Scientist: The target is the branched-chain amino acid transport system permease protein from Hyphomicrobiales.

Target sequence: MLPLEYDRSEDRDIIVRDRFDGFRREYLRTLVNPEVIEEHRQSALGQHSEKLERLLIYFRQRPLEQRYAVRAIEPFRRYQVVRLSGRRGVPPRLVDGAIYTSANDARHGLFLRCIRDLLET

Starting nanobody, numbered sequentially along the chain: EVQLVESGGGLVQAGGSLRLSCAASGFTSPFLESGWYRQAPGKQRVVVASIFDTGFTLYANSVKGRFTISRDNAKNTVYLQMNSLKPEDTAVYYCAREQTVSRLYILSWGQGTQVTVSS

Predicted complex (target, then binder):
């Protein structure tokens, strides 16, 4: 079973980053292209290009209520992508009915949702 | 298994146009992302265009302004409109789509369709 993968950061640094988030998002959108997406699909946990790493770092730093996580339904066999609530005692919410048969595919599905969110704003 | 069928390739003069189609059987659920890839002789397969379930499209720099990816959900088909074709666009073109079979997402590839652009 893969644990939920997210970065908990709730200090003043989050607030400062939010003030500059608009400029950072504009820059990060310029890094999104089909090649970066394919790079992640081929190696979600590997050594990544600078462009991909900058995107991944940004997604890891999002407030908890904006993050996704991979949840194992059956360890090593079935996974799903969930949305974190960011509130203690409120469980993650299933984002759709997709079931992935490997952790790498689930991590890529999570990444695609992060990219979609980045592009929509 | 779900089948992807590509069509629309062929021989065309430089500056011409082709429209590739990628029809999927059994695809009934929204997908997050679909893409067109190409592989030139002696080269690795690379992605040239992507489309998200929201309608956002992304393009490799080499094809921006010339290629348009689109979809028709009613026909379960993704298209690649290729305009202002150049000899360097010569390649086998593949579509890749995540598809749902019994609620399982499976990444599927088409067989490839040859595009040859003569100068």
């Amino acid at each position: 079973m893969l644990p939920l993968e997210y970065d908990r950061s709730e200090d003043r640094d989050i607030i400062v980053r939010d003030r500059f988030d608009g400029f950072r998002r504009e820059y990060l959108r310029t890094l999104v292209n089909p090649e970066v997406i394919e790079e992640h699909r081929q190696s979600a946990l590997g050594q990544h290009s600078e462009k991909l790493e900058r995107l991944l770092i940004y997604f890891r730093q999002r407030p908890l209520e904006q993050r996704y996580a991979v949840r194992a339904i059956e360890p090593f066999r079935r996974y799903q992508v969930v949305r974190l609530s960011g509130r203690r005692g409120v469980p993650p919410r299933l984002v759709d009915g997709a079931i992935y048969t490997s952790a790498n595919d689930a991590r890529h599905g999570l990444f695609l949702r992060c990219i979609r969110d980045l592009l929509e704003t | 298994e779900v089948q992807l069928v590509e069509s629309g390739g062929g021989l065309v003069q430089a500056g011409g146009s082709l429209r590739l189609s990628c029809a999927a059987s059994g695809f009934t659920s929204p997908f997050l992302e679909s893409g067109w890839y190409r592989q030139a002789p002696g080269k690795q397969r690379v992605v040239v265009a992507s489309i998200f379930d929201t309608g956002f499209t992304l393009y490799a720099n080499s094809v921006k302004g010339r290629f348009t990816i689109s979809r028709d959900n009613a026909k379960n088909t993704v298209y690649l409109q290729m305009n202002s074709l150049k000899p360097e666009d010569t390649a086998v073109y593949y579509c890749a789509r995540e598809q749902t079979v019994s609620r399982l997402y499976i990444l599927s590839w088409g067989q490839g369709t040859q595009v040859t652009v003569s100068s």

Colleague: All the structures and binding outcomes here are predictions, with no experimental measurements behind them.

Scientist: In the first round, would the nanobody swaps L32W+Y105R be worth keeping?

Colleague: No, predicted binding declines sharply. In the parent sequence, L32 in CDR1 rests against target L112, R113 and R116. Binder Y105 in CDR3 lies against target Y100 and forms a backbone hydrogen bond with target I99. The variant has no reliable pose. Tryptophan may be too bulky, or arginine a poor substitute for the ring, but their effects cannot be separated.

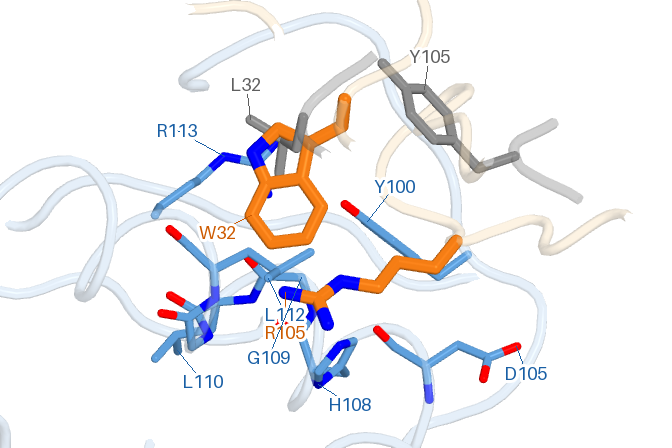
L32W+Y105R on the parent pose, with old side chains gray, new ones orange, and target residues including Y100, L112 and R113 blue. Throughout, dashed lines are the polar contacts of just the one model drawn; the text counts only contacts that most of the models share.

Scientist: How would you characterise the effect of D53N+F56K?

Colleague: Very unfavourable, by prediction. In the parent's CDR2, D53 forms a salt bridge with target R116, and F56 covers target L119 and E120. The variant cannot be placed with confidence. Asparagine removes the bridge's negative charge and lysine replaces a hydrophobic ring, so either could be responsible.

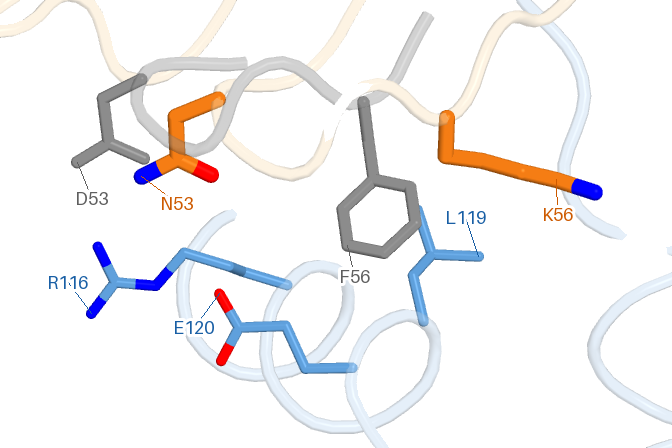
D53N+F56K with target R116, L119 and E120.

Scientist: Would L104D bind more weakly than the parent sequence, or more strongly?

Colleague: Much more weakly, the prediction says. Binder L104 in CDR3 touches target I99, whose backbone pairs with binder R103 and Y105. No dependable pose emerges, but a carboxylate is plausibly a poor neighbour for that hydrophobic side chain.

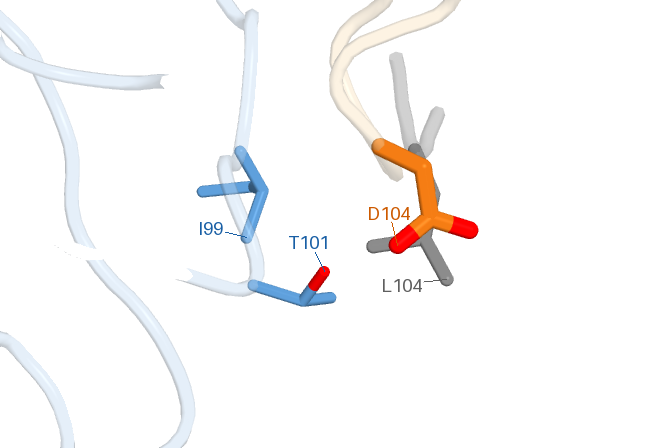
L104D with target I99 and T101.

Scientist: If F56N+L107P were adopted, would it be worth keeping?

Colleague: No, modelled binding declines. Binder F56 meets target L119 and E120, and binder L107 meets target R41, whereas neither replacement holds a steady contact. The pose shifts, and target I99 loses both its backbone bond to binder R103 and its contact with binder L104. Proline restricts the backbone and might distort CDR3, though this round isolates neither swap.

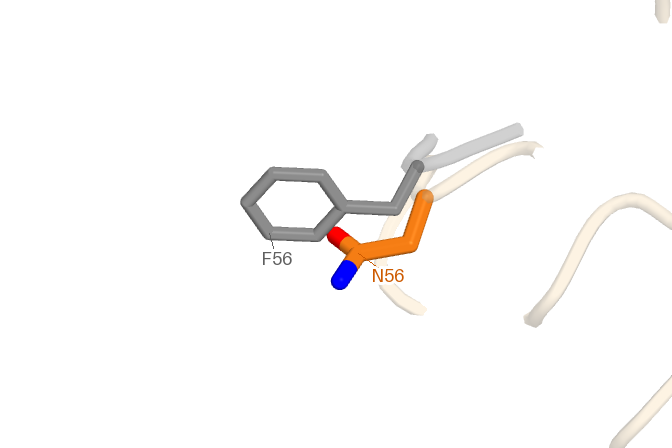
F56N, with the old binder laid onto the new pose and no target residue close enough to draw.

Scientist: What does L58S do to binding?

Colleague: Binding is predicted to suffer. L58 in CDR2 sits against target V32, P34 and L119, a nonpolar patch. The variant's placement is uncertain, but small, polar serine probably cannot cover that surface.

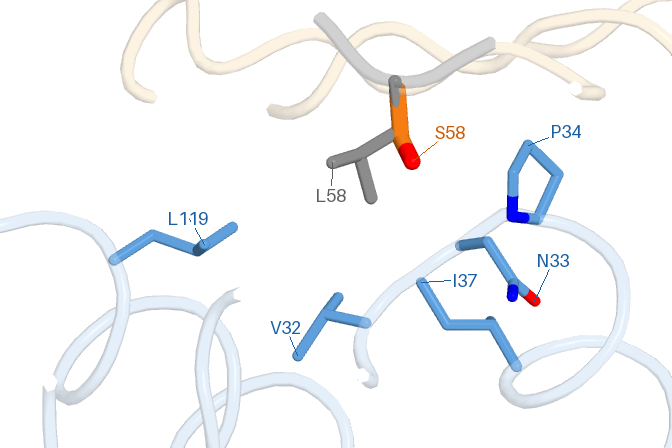
L58S on the parent pose, with target V32, N33, P34, I37 and L119.

Scientist: Is F52M weaker or stronger?

Colleague: Far weaker, as computed. F52 in CDR2 nestles among target I37, L112, I115 and R116. Methionine yields no trustworthy pose despite being hydrophobic, which suggests that the ring's flat, rigid shape matters.

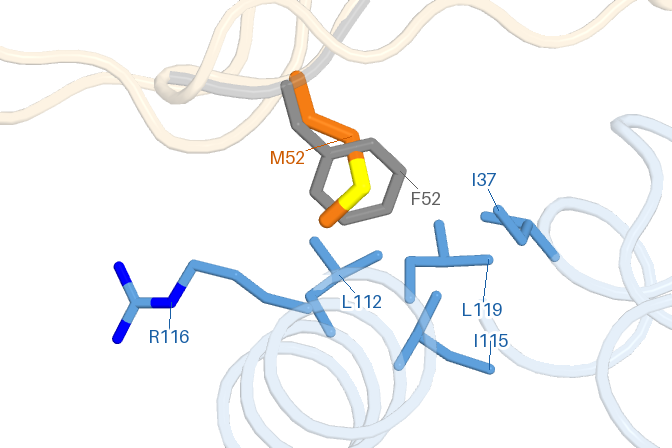
F52M with target I37, L112, I115, R116 and L119.

Scientist: Would L32E be worth adopting?

Colleague: No, predicted binding falls. Target R113 and R116 might seem to invite an acid, but binder L32 packs against them and target L112, and glutamate gives no settled pose. Arginine has a hydrocarbon stem, so this patch may be more hydrophobic than its charges imply.

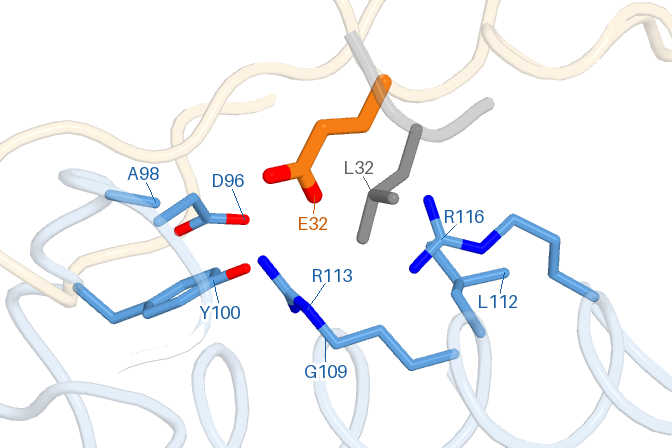
L32E on the parent pose, with target residues including L112, R113 and R116.

Scientist: How does F52Y affect binding?

Colleague: It suffers badly in the prediction. Tyrosine keeps the ring but adds a hydroxyl, which may be crowded or lack a hydrogen-bond partner among target I37, L112 and I115. Without a reliable pose, that remains an inference.

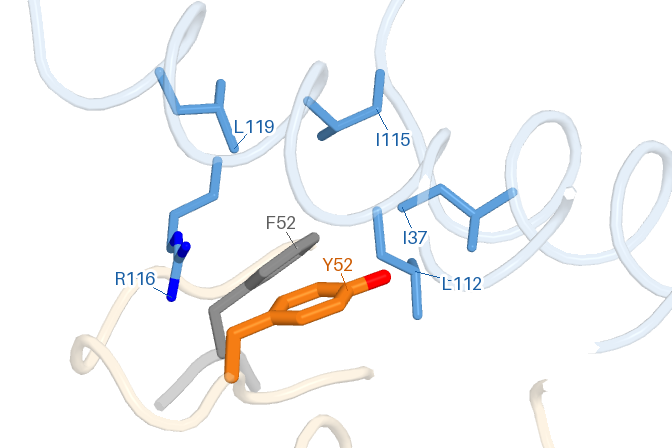
F52Y on the parent pose, with target I37, L112, I115, R116 and L119.

Scientist: Would L32D weaken or strengthen binding?

Colleague: It is expected to weaken it greatly. Like glutamate, aspartate leaves the pose unresolved. Being shorter, it offers even less hydrocarbon to replace leucine against target L112, R113 and R116, which may explain the larger loss.

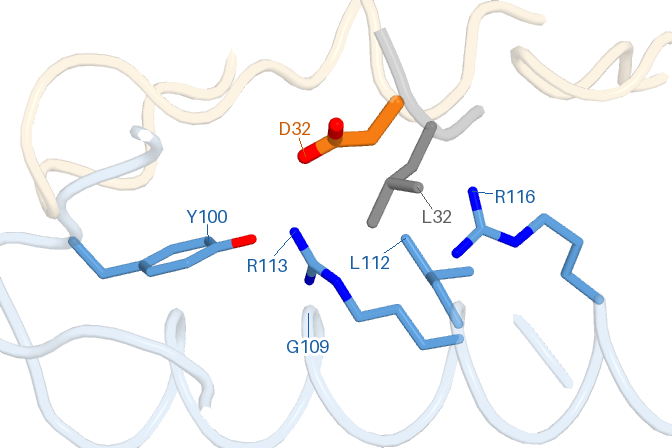
L32D on the parent pose, with target Y100, G109, L112, R113 and R116.

Scientist: Is D53P+Y59F a pair to keep?

Colleague: No, computed binding drops steeply, and no convincing pose remains. Proline cannot make the salt bridge to target R116 and may bend CDR2. Binder Y59 only grazes target P34, so D53P is the likelier cause, though it is not tested alone.

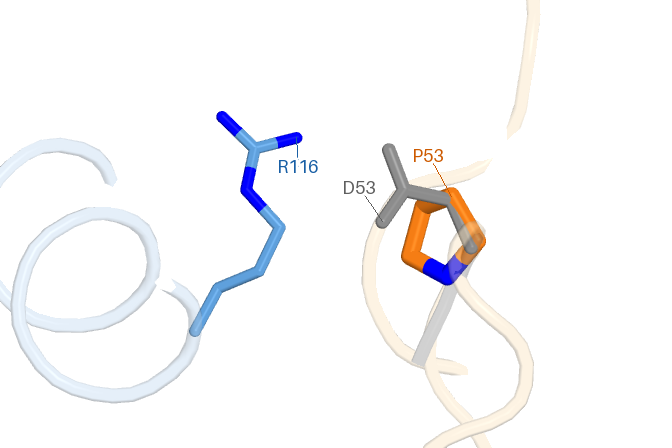
D53P on the parent pose, with target R116.

Scientist: What is the effect of D53Q?

Colleague: Strongly unfavourable, as modelled. Glutamine can form hydrogen bonds, but it is neutral and longer than aspartate, and its contacts cannot be assigned. This single swap supports the idea that a short acid facing target R116 matters.

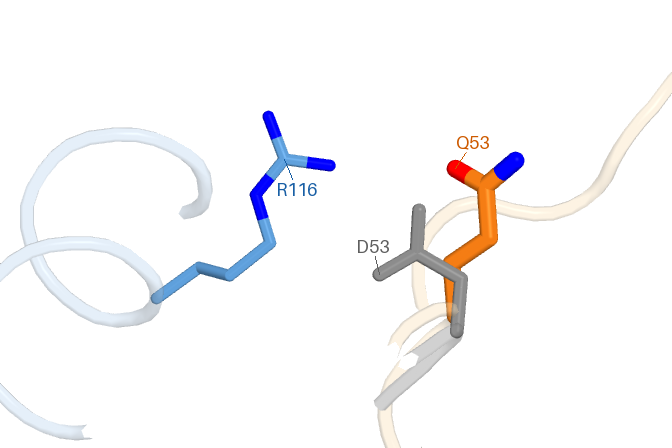
D53Q on the parent pose, with target R116.

Scientist: Would L32Q+F56Y be weaker or stronger than the parent sequence?

Colleague: Much weaker, by prediction, and without a clear pose. Both swaps add polarity, near target L112 and L119 respectively. The loss fits the other replacements of binder L32, but F56Y may contribute.

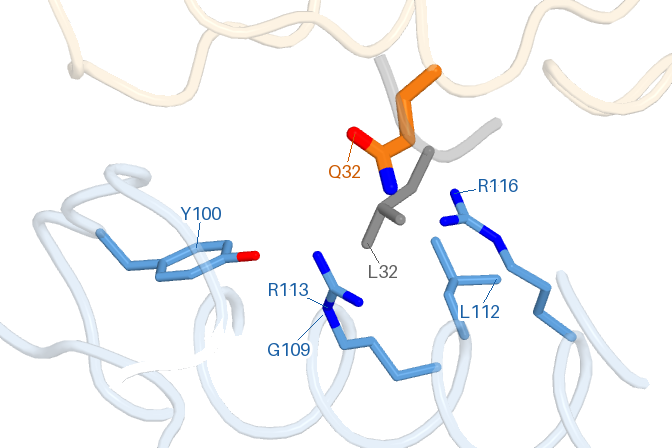
L32Q with target Y100, G109, L112, R113 and R116.

Scientist: Would F56N alone be worth keeping?

Colleague: Yes, predicted binding improves, and it joins the parent sequence. Binder N56 still touches target L119 and now hydrogen-bonds to target E120, which phenylalanine could only lean on. Binder F52 also gains contact with target L119. An amide seems to suit this partly charged spot, and the loss with F56N+L107P now points to the proline, alone or in combination.

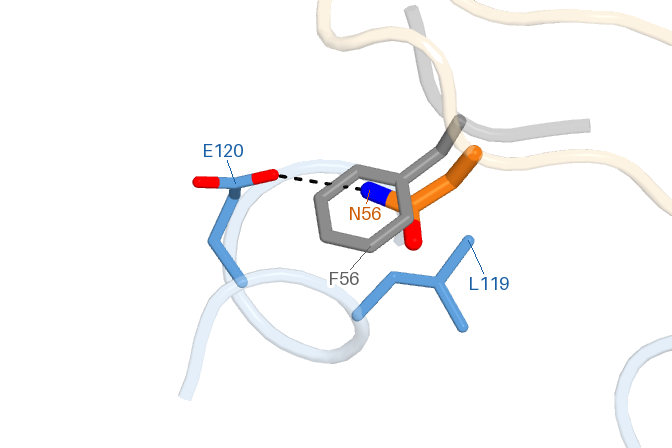
F56N with target L119 and E120.

Scientist: How would you characterise P30S on that new parent?

Colleague: Favourable: modelled binding improves, so it is carried forward. Neither proline nor serine at this CDR1 position touches the target consistently. Binder L58 regains a contact with target L119 that it has in the starting design. Serine might let the loop relax, but the contacts do not establish a cause.

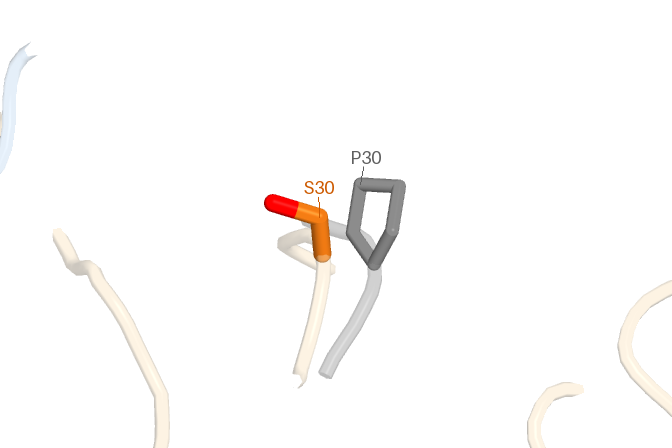
P30S, with no target residue close enough to draw.

Scientist: Does E33L+E98T make binding weaker or stronger?

Colleague: Stronger, in the prediction, and both swaps enter the parent sequence. L33 in CDR1 lies against target L112, as the glutamate does. In CDR3, E98 brushes target H108 and L112, while T98 brushes only the latter. The contact between binder L58 and target L119 drops away. Removing charge beside hydrophobic target L112 plausibly helps, but neither swap can take the credit alone.

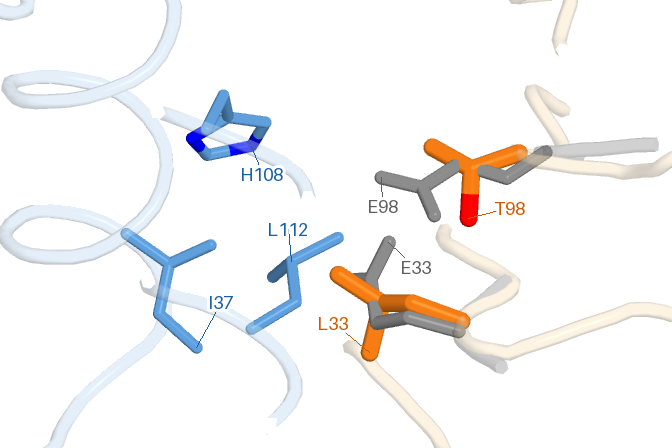
E33L+E98T with target I37, H108 and L112.

Scientist: Would S34M be worth adding?

Colleague: Not especially; predicted binding barely changes, so the parent sequence stays. Neither side chain at this CDR1 position keeps hold of the target, so the extra hydrophobic surface apparently goes unused.

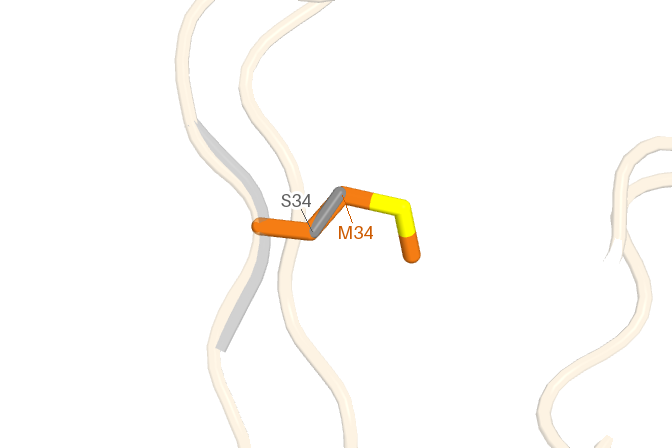
S34M, with no target residue close enough to draw.

Scientist: Which design ranks highest overall?

Colleague: The one carrying P30S+E33L+F56N+E98T. It is predicted to bind far better than the start, with a confidently modelled interface.

Final sequence: EVQLVESGGGLVQAGGSLRLSCAASGFTSSFLLSGWYRQAPGKQRVVVASIFDTGNTLYANSVKGRFTISRDNAKNTVYLQMNSLKPEDTAVYYCARTQTVSRLYILSWGQGTQVTVSS

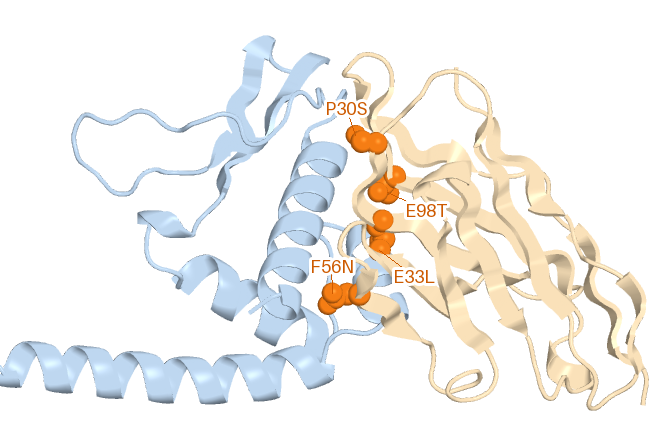
The final complex, with the target pale blue, the binder pale orange and side chains that differ from the start as orange spheres.

Scientist: What does this target want from a binder?

Colleague: The predictions favour close-fitting hydrophobic side chains against the target helix bearing L112, I115 and R116: leucine at binder position 32, phenylalanine at 52, and L33 together with T98 in place of glutamates. Binder L58 covers the neighbouring patch at target V32 and P34.

They favour polar groups where a partner is in reach. Binder D53 pairs with target R116, binder T54 and N56 hydrogen-bond to target E120, and framework Y37 bonds to target E38. In CDR3, R103 and Y105 pair with the backbone of target I99, while binder L107 rests on target R41.

The changes to avoid in the binder, by these predictions, are an acid at 32 or 104, methionine or tyrosine at 52, loss of the charge at 53, serine at 58 and probably proline at 107.